The target was a transcriptional regulator of the MerR family from the Terrabacteria group of bacteria, possibly just one domain of it. The site lay mainly on helices near its C-terminal end, with neighbouring loops and a stretch nearer the N-terminus at the edges.

The target had this sequence: MATERLDTEPMHVLTPPGSMPPERLYMTGDLRALTGLTRTHMDFYLREGIVQPTLRTESGYLLFDAAELETLRAVLRWREEGIAIREIRGRLGRPAAH

The starting binder was this nanobody: QVQLVESGGGLVQPGRSLRLSCAASGYTLSRSVMAWYRQAPGKQRELVASIFTNGTAIYADSVKGRFTISRDNGKNTVYLQMNSLKPEDTAVYYCNVRGVNYWGQGTQVTVSS

In silico complex, binder last:
């Protein structure tokens, strides 16, 4: 029984009915390649809620839009300037989970 | 219930200006990152501008220097000032509260002679 979908195609985010066509979306690996972050650093930002996925695939993979990539770039710039994580959370509107 | 209402779009000649507004009800914008996106027919939606809670803004390269995002927390409203409009800016413009998947219906901007 053949499947109706090619496994080699990039995962696509399901769009709610009546919404806009899908925008370009990034996986965590794409964000890491574009920013130079290691997996460990990316995992830290995800655990701390500094970086948040825009959507999640049916398979459970995290997807991020271009705005989240730019948010991550802003975070990295602020960290390079010495801005503390607590202040960065405030700028993002993303308070600590605890 | 949360509602985002965009307004201020229209048909204008190249070189003119428009100011878009995004007013929220049922949700307080002051502690959220707000963004404007646009989508032209047959193209993918693209980020135009974002504004962080501290007032820092980021812009797509194609609009940098011409567009300004701002907010008025007292009116629970976010604005996009669009100067020096070009035909390439023709699109439906949407506002979005970052971190939640909620969108308004958009406002049409058409720039044509």
């Amino acid at each position: 029984m053949a499947t109706e979908r090619l496994d080699t195609e990039p995962m696509h985010v399901l769009t709610p009915p009546g919404s806009m066509p899908p925008e370009r979306l990034y996986m965590t690996g794409d964000l890491r390649a574009l920013t130079g972050l290691t997996r460990t650093h990316m995992d830290f930002y995800l655990r701390e809620g500094i970086v948040q996925p825009t959507l999640r695939t049916e398979s459970g993979y995290l997807l991020f839009d271009a705005a989240e990539l730019e948010t991550l770039r802003a975070v990295l710039r602020w960290r390079e300037e010495g801005i503390a994580i607590r202040e960065i959370r405030g700028r993002l509107g993303r308070p600590a989970a605890h | 219930q949360v509602q985002l209402v965009e307004s201020g779009g229209g048909l204008v000649q190249p070189g003119r200006s428009l100011r878009l507004s995004c007013a929220a009800s049922g949700y307080t914008l002051s502690r959220s990152v707000m963004a404007w996106y646009r989508q032209a027919p047959g193209k993918q939606r693209e980020l135009v501008a974002s504004i962080f809670t501290n007032g820092t803004a980021i812009y797509a390269d194609s609009v940098k220097g011409r567009f300004t995002i701002s907010r008025d927390n007292g009116k629970n409203t976010v604005y996009l000032q669009m100067n020096s409009l070009k035909p390439e800016d023709t699109a439906v413009y949407y506002c979005n509260v970052r971190g939640v998947n909620y969108w308004g219906q958009g406002t049409q901007v058409t720039v044509s002679s």

Residues were numbered straight along each chain, without an antibody numbering scheme. Every structure and outcome here was computed, so the effects on binding are informed guesses that no measurement has checked.

At the start, the binder's CDR2 lay against target residues E70, T71, A74, W78, R91 and L92. Binder V33 in CDR1 also touched target L92, and binder R98 in CDR3 met target A67 and E68. The framework contributed too, with binder L47 against target A67 and E70, and binder R45 in a salt bridge with target E23. Each trial changed the best binder so far, the parent sequence, and was compared with it.

The first trial, R31K+T53I, came out ahead in the prediction. In CDR1, R31 had only grazed target G93, and lysine made no lasting contact. In CDR2, T53 had hydrogen-bonded to the backbone of target G90 and R91. Isoleucine lost those bonds but kept a separate backbone-to-backbone bond with R91 and still rested against that residue, while the pose shifted. A nonpolar side chain may have suited the arginine's hydrocarbon stem, although neither change was tested alone. Both entered the parent sequence.

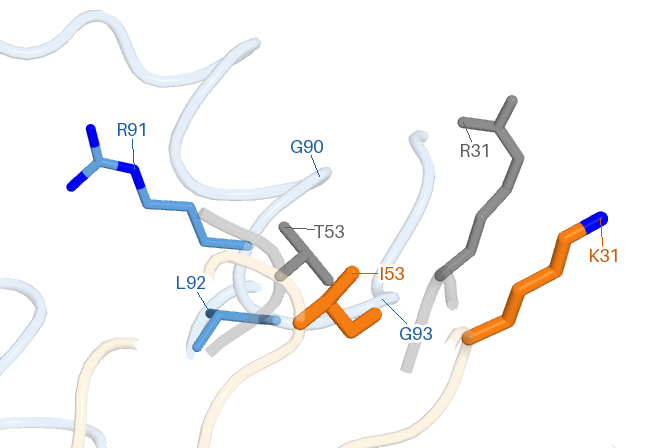
T53I and R31K are shown with target G90, R91, L92 and G93, with old side chains in gray, new ones in orange and target residues in blue. Throughout, dashed lines are the polar contacts of just the one model drawn; some don't hold up in repeat predictions, and the text doesn't count them.

With I53V+N54R, predicted affinity fell sharply. Both CDR2 residues had lain against target R91, and the variant could not be placed on the target with confidence. An arginine at 54 would have brought one positive charge up to another, a plausible cause, though the smaller valine might also have mattered.

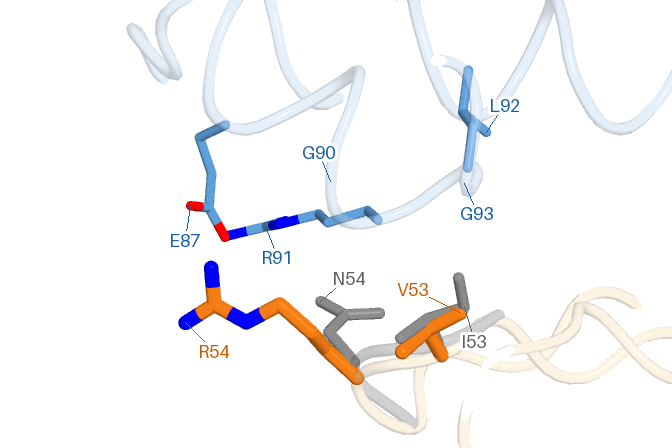
I53V and N54R are laid onto the earlier design's pose, near target E87, G90, R91, L92 and G93.

N54E+I58R also came out far behind in the prediction. Binder N54 had touched target R91, and binder I58, further along CDR2, had touched target E70. On paper each new side chain offered its neighbour an opposite charge, yet no reliable pose emerged. Matching charges was evidently not enough, perhaps because these longer side chains did not fit.

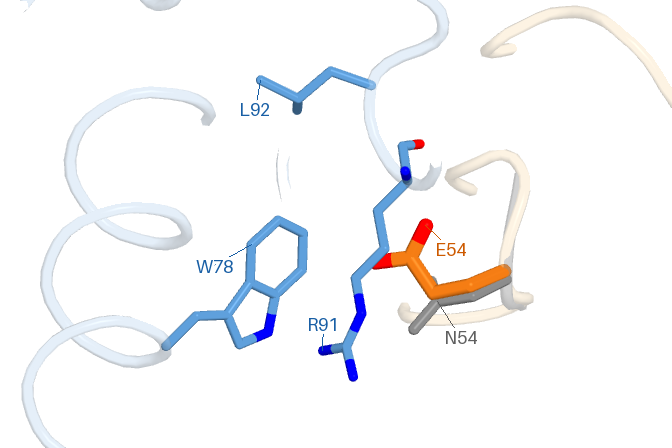
N54E is laid onto the earlier design's pose, beside target W78, R91 and L92.

Predicted affinity rose with T56D. Threonine at this CDR2 position had simply rested on target W78. Aspartate kept that contact and added a hydrogen bond to W78 and a salt bridge with target R91. Its short carboxylate side chain seemed well placed to accept a bond from the indole NH while pairing with the arginine. D56 joined the parent sequence.

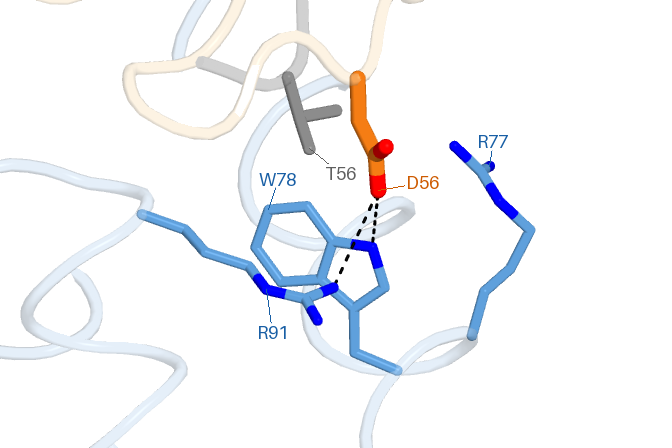
T56D is shown with target R77, W78 and R91.

The next trial, D56Y+V100A, brought a steep fall in predicted affinity and left the binding mode uncertain. Tyrosine replaced the charge that had paired with target R91 with a bulky ring beside target W78. Since binder V100 in CDR3 had made no steady contact, losing the aspartate was the likelier cause.

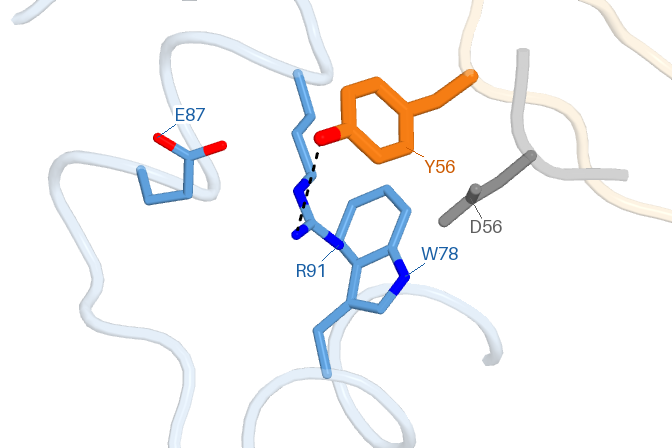
D56Y is shown with target W78, E87 and R91.

G99T left predicted affinity about level. Neither glycine nor threonine at this CDR3 position held a contact with the target. The pose moved, and framework Q44 lost a hydrogen bond to the backbone of target P22, with no evident net cost. The parent sequence kept its glycine.

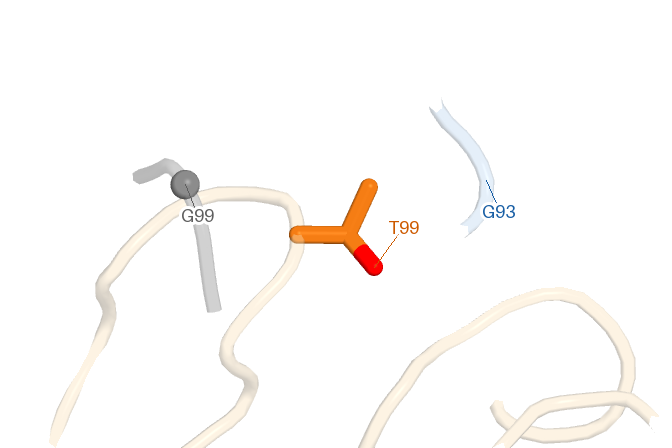
G99T is shown with target G93.

N54T, on its own, came out far behind in the prediction. Asparagine had lain against target R91, and with threonine there was no trustworthy pose. That contact alone hardly explained so large an effect. Asparagine readily adopts turn conformations that a beta-branched residue such as threonine resists, so it may have been holding the CDR2 loop in shape. If so, the earlier arginine and glutamate could have disturbed the same turn.

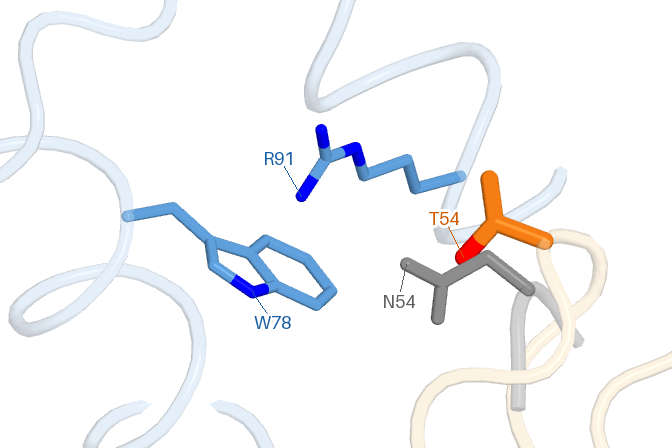
N54T is shown with target W78 and R91.

Y102L finished roughly even with the parent sequence in the prediction. This CDR3 position had no stable contact with the target before or after. Again the pose shifted and binder Q44 lost its bond to the backbone of target P22, suggesting that this peripheral bond mattered little. The change was not kept.

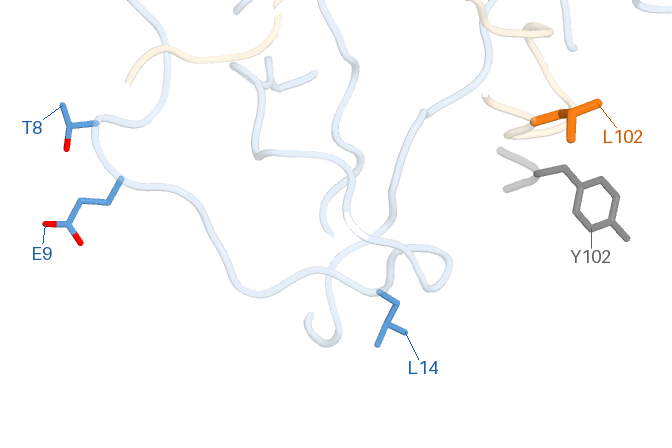
Y102L is shown with target T8, E9 and L14.

For I53Y+G99Q, predicted affinity dropped a long way. Binder I53 had sat against target R91, backbone bonded to backbone, whereas G99 had been free of the target. The variant settled into no convincing pose. Position 99 had already tolerated threonine, so suspicion fell more on the large ring at 53.

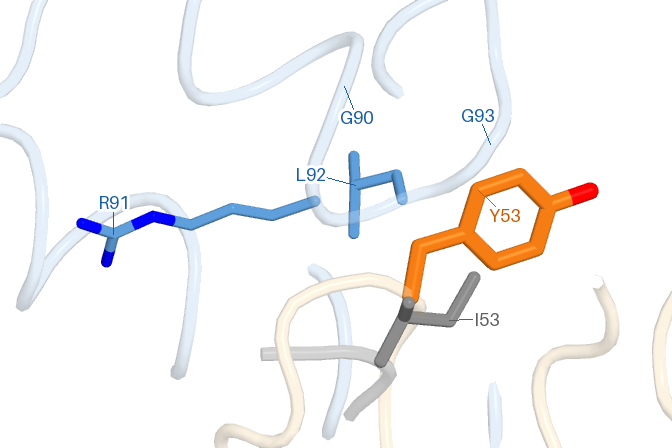
I53Y is shown with target G90, R91, L92 and G93.

I53P+D56E ended far behind in the prediction, again without a dependable pose. Proline lacks an amide hydrogen and constrains the backbone, so it could have disrupted the bond between binder 53 and target R91. Glutamate kept the charge at 56 but carried it one carbon further out, possibly past the spot where aspartate had reached both target W78 and R91. Either change could have been responsible.

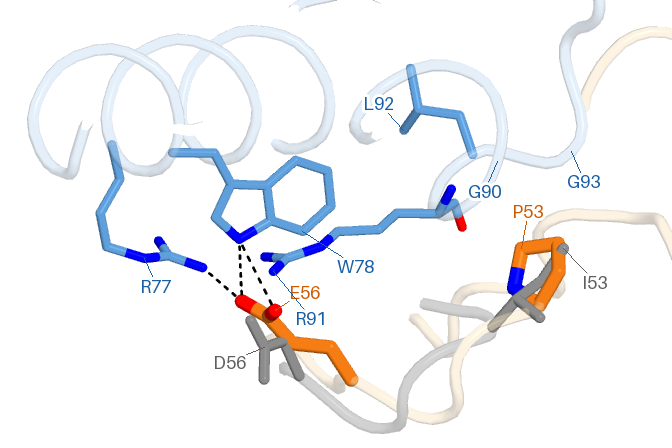
I53P and D56E are shown with target R77, W78, G90, R91, L92 and G93.

Predicted affinity fell heavily with F52L+Y102Q. Binder F52 in CDR2 had covered a hydrophobic patch formed by target A74, W78 and L92, and the variant's placement was unresolved. Leucine was still nonpolar but probably too small to stand in for the flat ring. Position 102 had made no steady contact and had accepted leucine, which made it the weaker suspect.

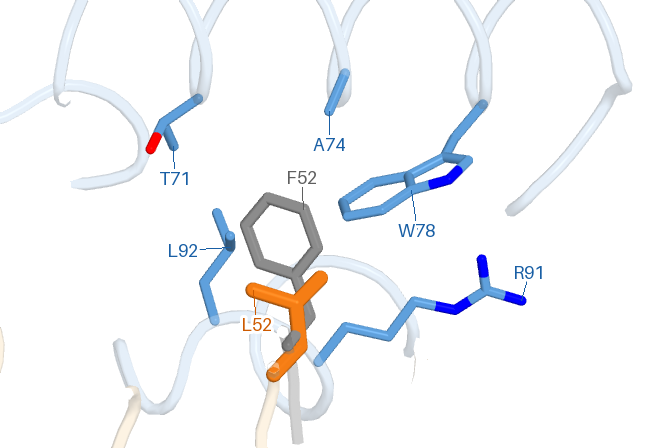
F52L is shown with target T71, A74, W78, R91 and L92.

The single change I53F put the binder far behind in the prediction. Where isoleucine had fitted against target R91, phenylalanine gave no credible pose. Hydrophobicity alone was therefore insufficient here, and the position seemed to need a compact or branched shape.

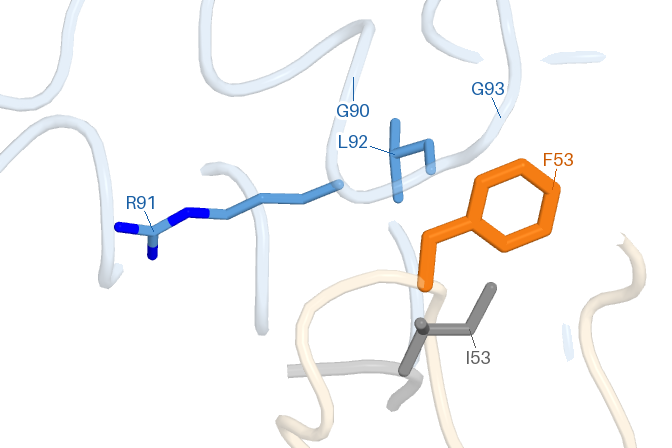
I53F is shown with target G90, R91, L92 and G93.

I53V+R98P caused a large fall in predicted affinity. Valine preserved both the backbone bond and the packing with target R91. Binder R98, however, had formed salt bridges with target D65 and E68 and rested on A67, despite lying near the positive R94. Proline gave up those interactions and merely brushed R94.

The pose shifted, and the framework rearranged its contacts. Binder Y37 gained a hydrogen bond to target D65, binder Q44 traded its bond to target P22 for contact with E23, and binder R45 exchanged its salt bridge with E23 for a bond to the backbone of target P21. The contacts pointed to the loss of R98 as the main cost, although valine was never tested alone.

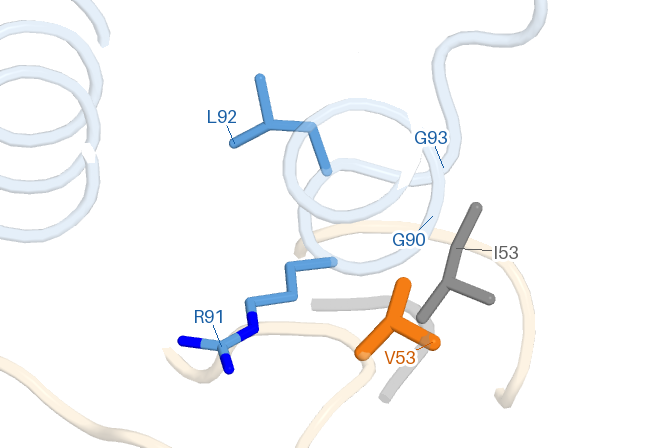
I53V is shown with target G90, R91, L92 and G93.

I58S came out ahead in the prediction. Isoleucine had pressed a nonpolar side chain against target E70. Serine stayed in contact and added a hydrogen bond to that glutamate as the pose adjusted. A small hydroxyl donor was presumably a better neighbour for the carboxylate, and S58 was carried into the parent sequence.

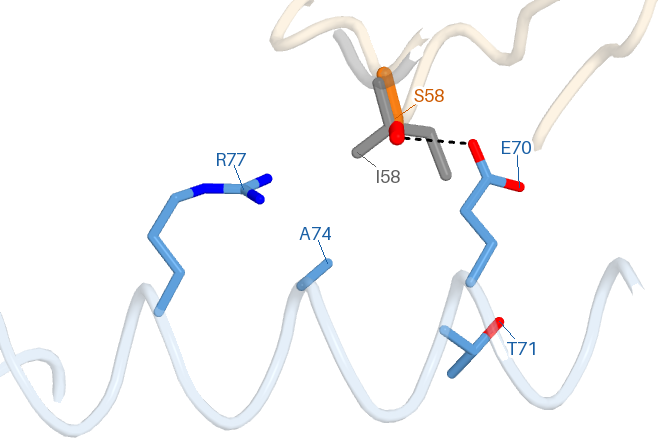
I58S is shown with target E70, T71, A74 and R77.

With V33P+I53D, predicted affinity plunged and the pose became doubtful. Binder V33 had touched target L92, and proline may have distorted the backbone there. Aspartate at 53 might have paired with target R91, but it also brought a negative charge close to the backbone carbonyls of that stretch. The two effects could not be separated.

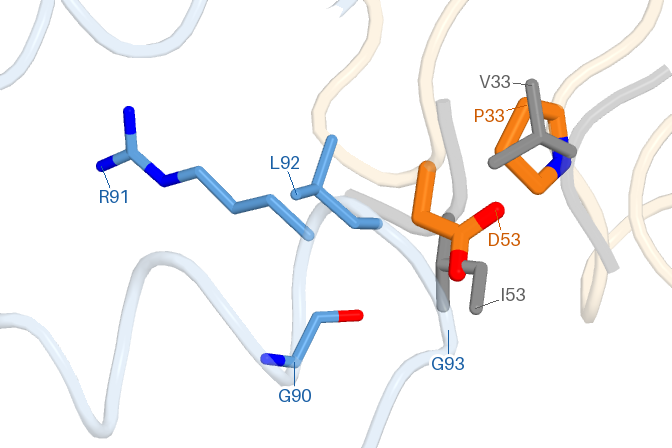
I53D and V33P are shown with target G90, R91, L92 and G93.

R98K made little difference to predicted affinity. In the current pose, the arginine had rested on target A67 and hydrogen-bonded to its backbone and to target T71. Lysine instead formed salt bridges with target D65 and E68, packed against A67 and E68, and likewise remained near R94. Elsewhere, binder R45 and Y94 gained contact with target M20, and binder F52 with target T71. The exchange apparently balanced out, and the parent sequence retained arginine.

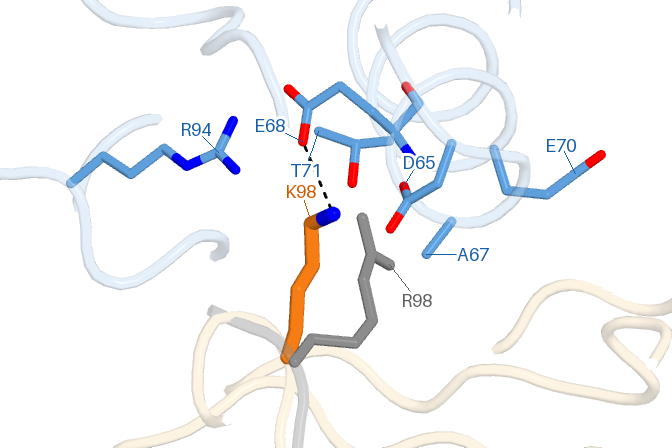
R98K is shown with target D65, A67, E68, E70, T71 and R94.

I53Y, this time alone, came out far behind in the prediction. Tyrosine kept the backbone bond and packing with target R91 and also reached target L92 and G93. The pose shifted, and binder D56 picked up packing against target W78. These added contacts did not explain the loss, but the result agreed with phenylalanine's in arguing against an aromatic ring at 53.

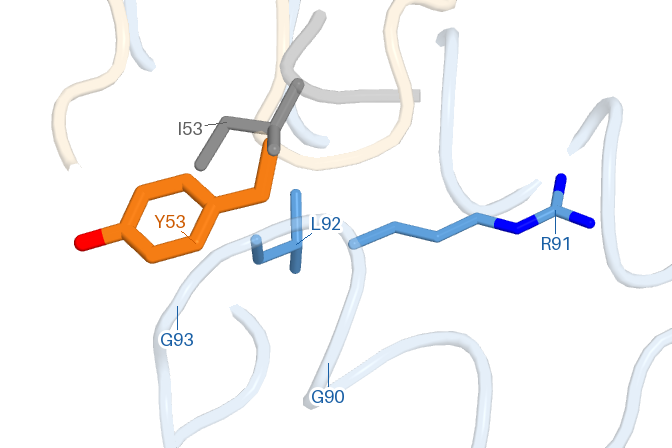
I53Y is shown with target G90, R91, L92 and G93.

The best design overall was thus R31K+T53I+T56D+I58S. It came out far ahead of the starting binder in the prediction, and its interface was modelled with confidence.

Its sequence was: QVQLVESGGGLVQPGRSLRLSCAASGYTLSKSVMAWYRQAPGKQRELVASIFINGDASYADSVKGRFTISRDNGKNTVYLQMNSLKPEDTAVYYCNVRGVNYWGQGTQVTVSS

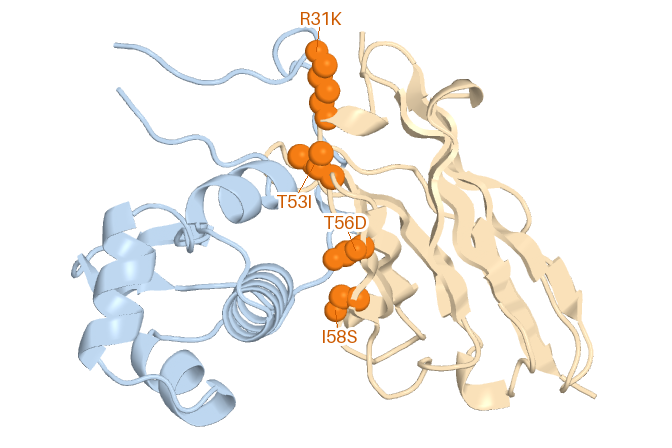
The whole final complex is shown with the target in pale blue, the binder in pale orange and the side chains that differ from the start as orange spheres.

For this target, the predictions favored an interface centred on CDR2. They favored an aromatic F52 over target A74, W78 and L92, and a compact, branched residue such as isoleucine at 53, with its backbone bonded to target R91. They also favored asparagine at 54, aspartate at 56 to engage target W78 and R91, and serine at 58 to donate a hydrogen bond to target E70, which binder S50 bonded as well.

Around that core, binder V33 on target L92, L47 on A67 and E70, and R45 paired with E23 supplied support. At 98, either arginine or lysine served near target A67 and the acidic residues beside it, while 99 and 102 each tolerated a change without gain. The clearest things to avoid were aromatic rings at 53 and threonine at 54. On the less certain evidence of paired changes, the predictions also discouraged shrinking F52, putting longer side chains at 54, 56 or 58, and placing proline at contact positions.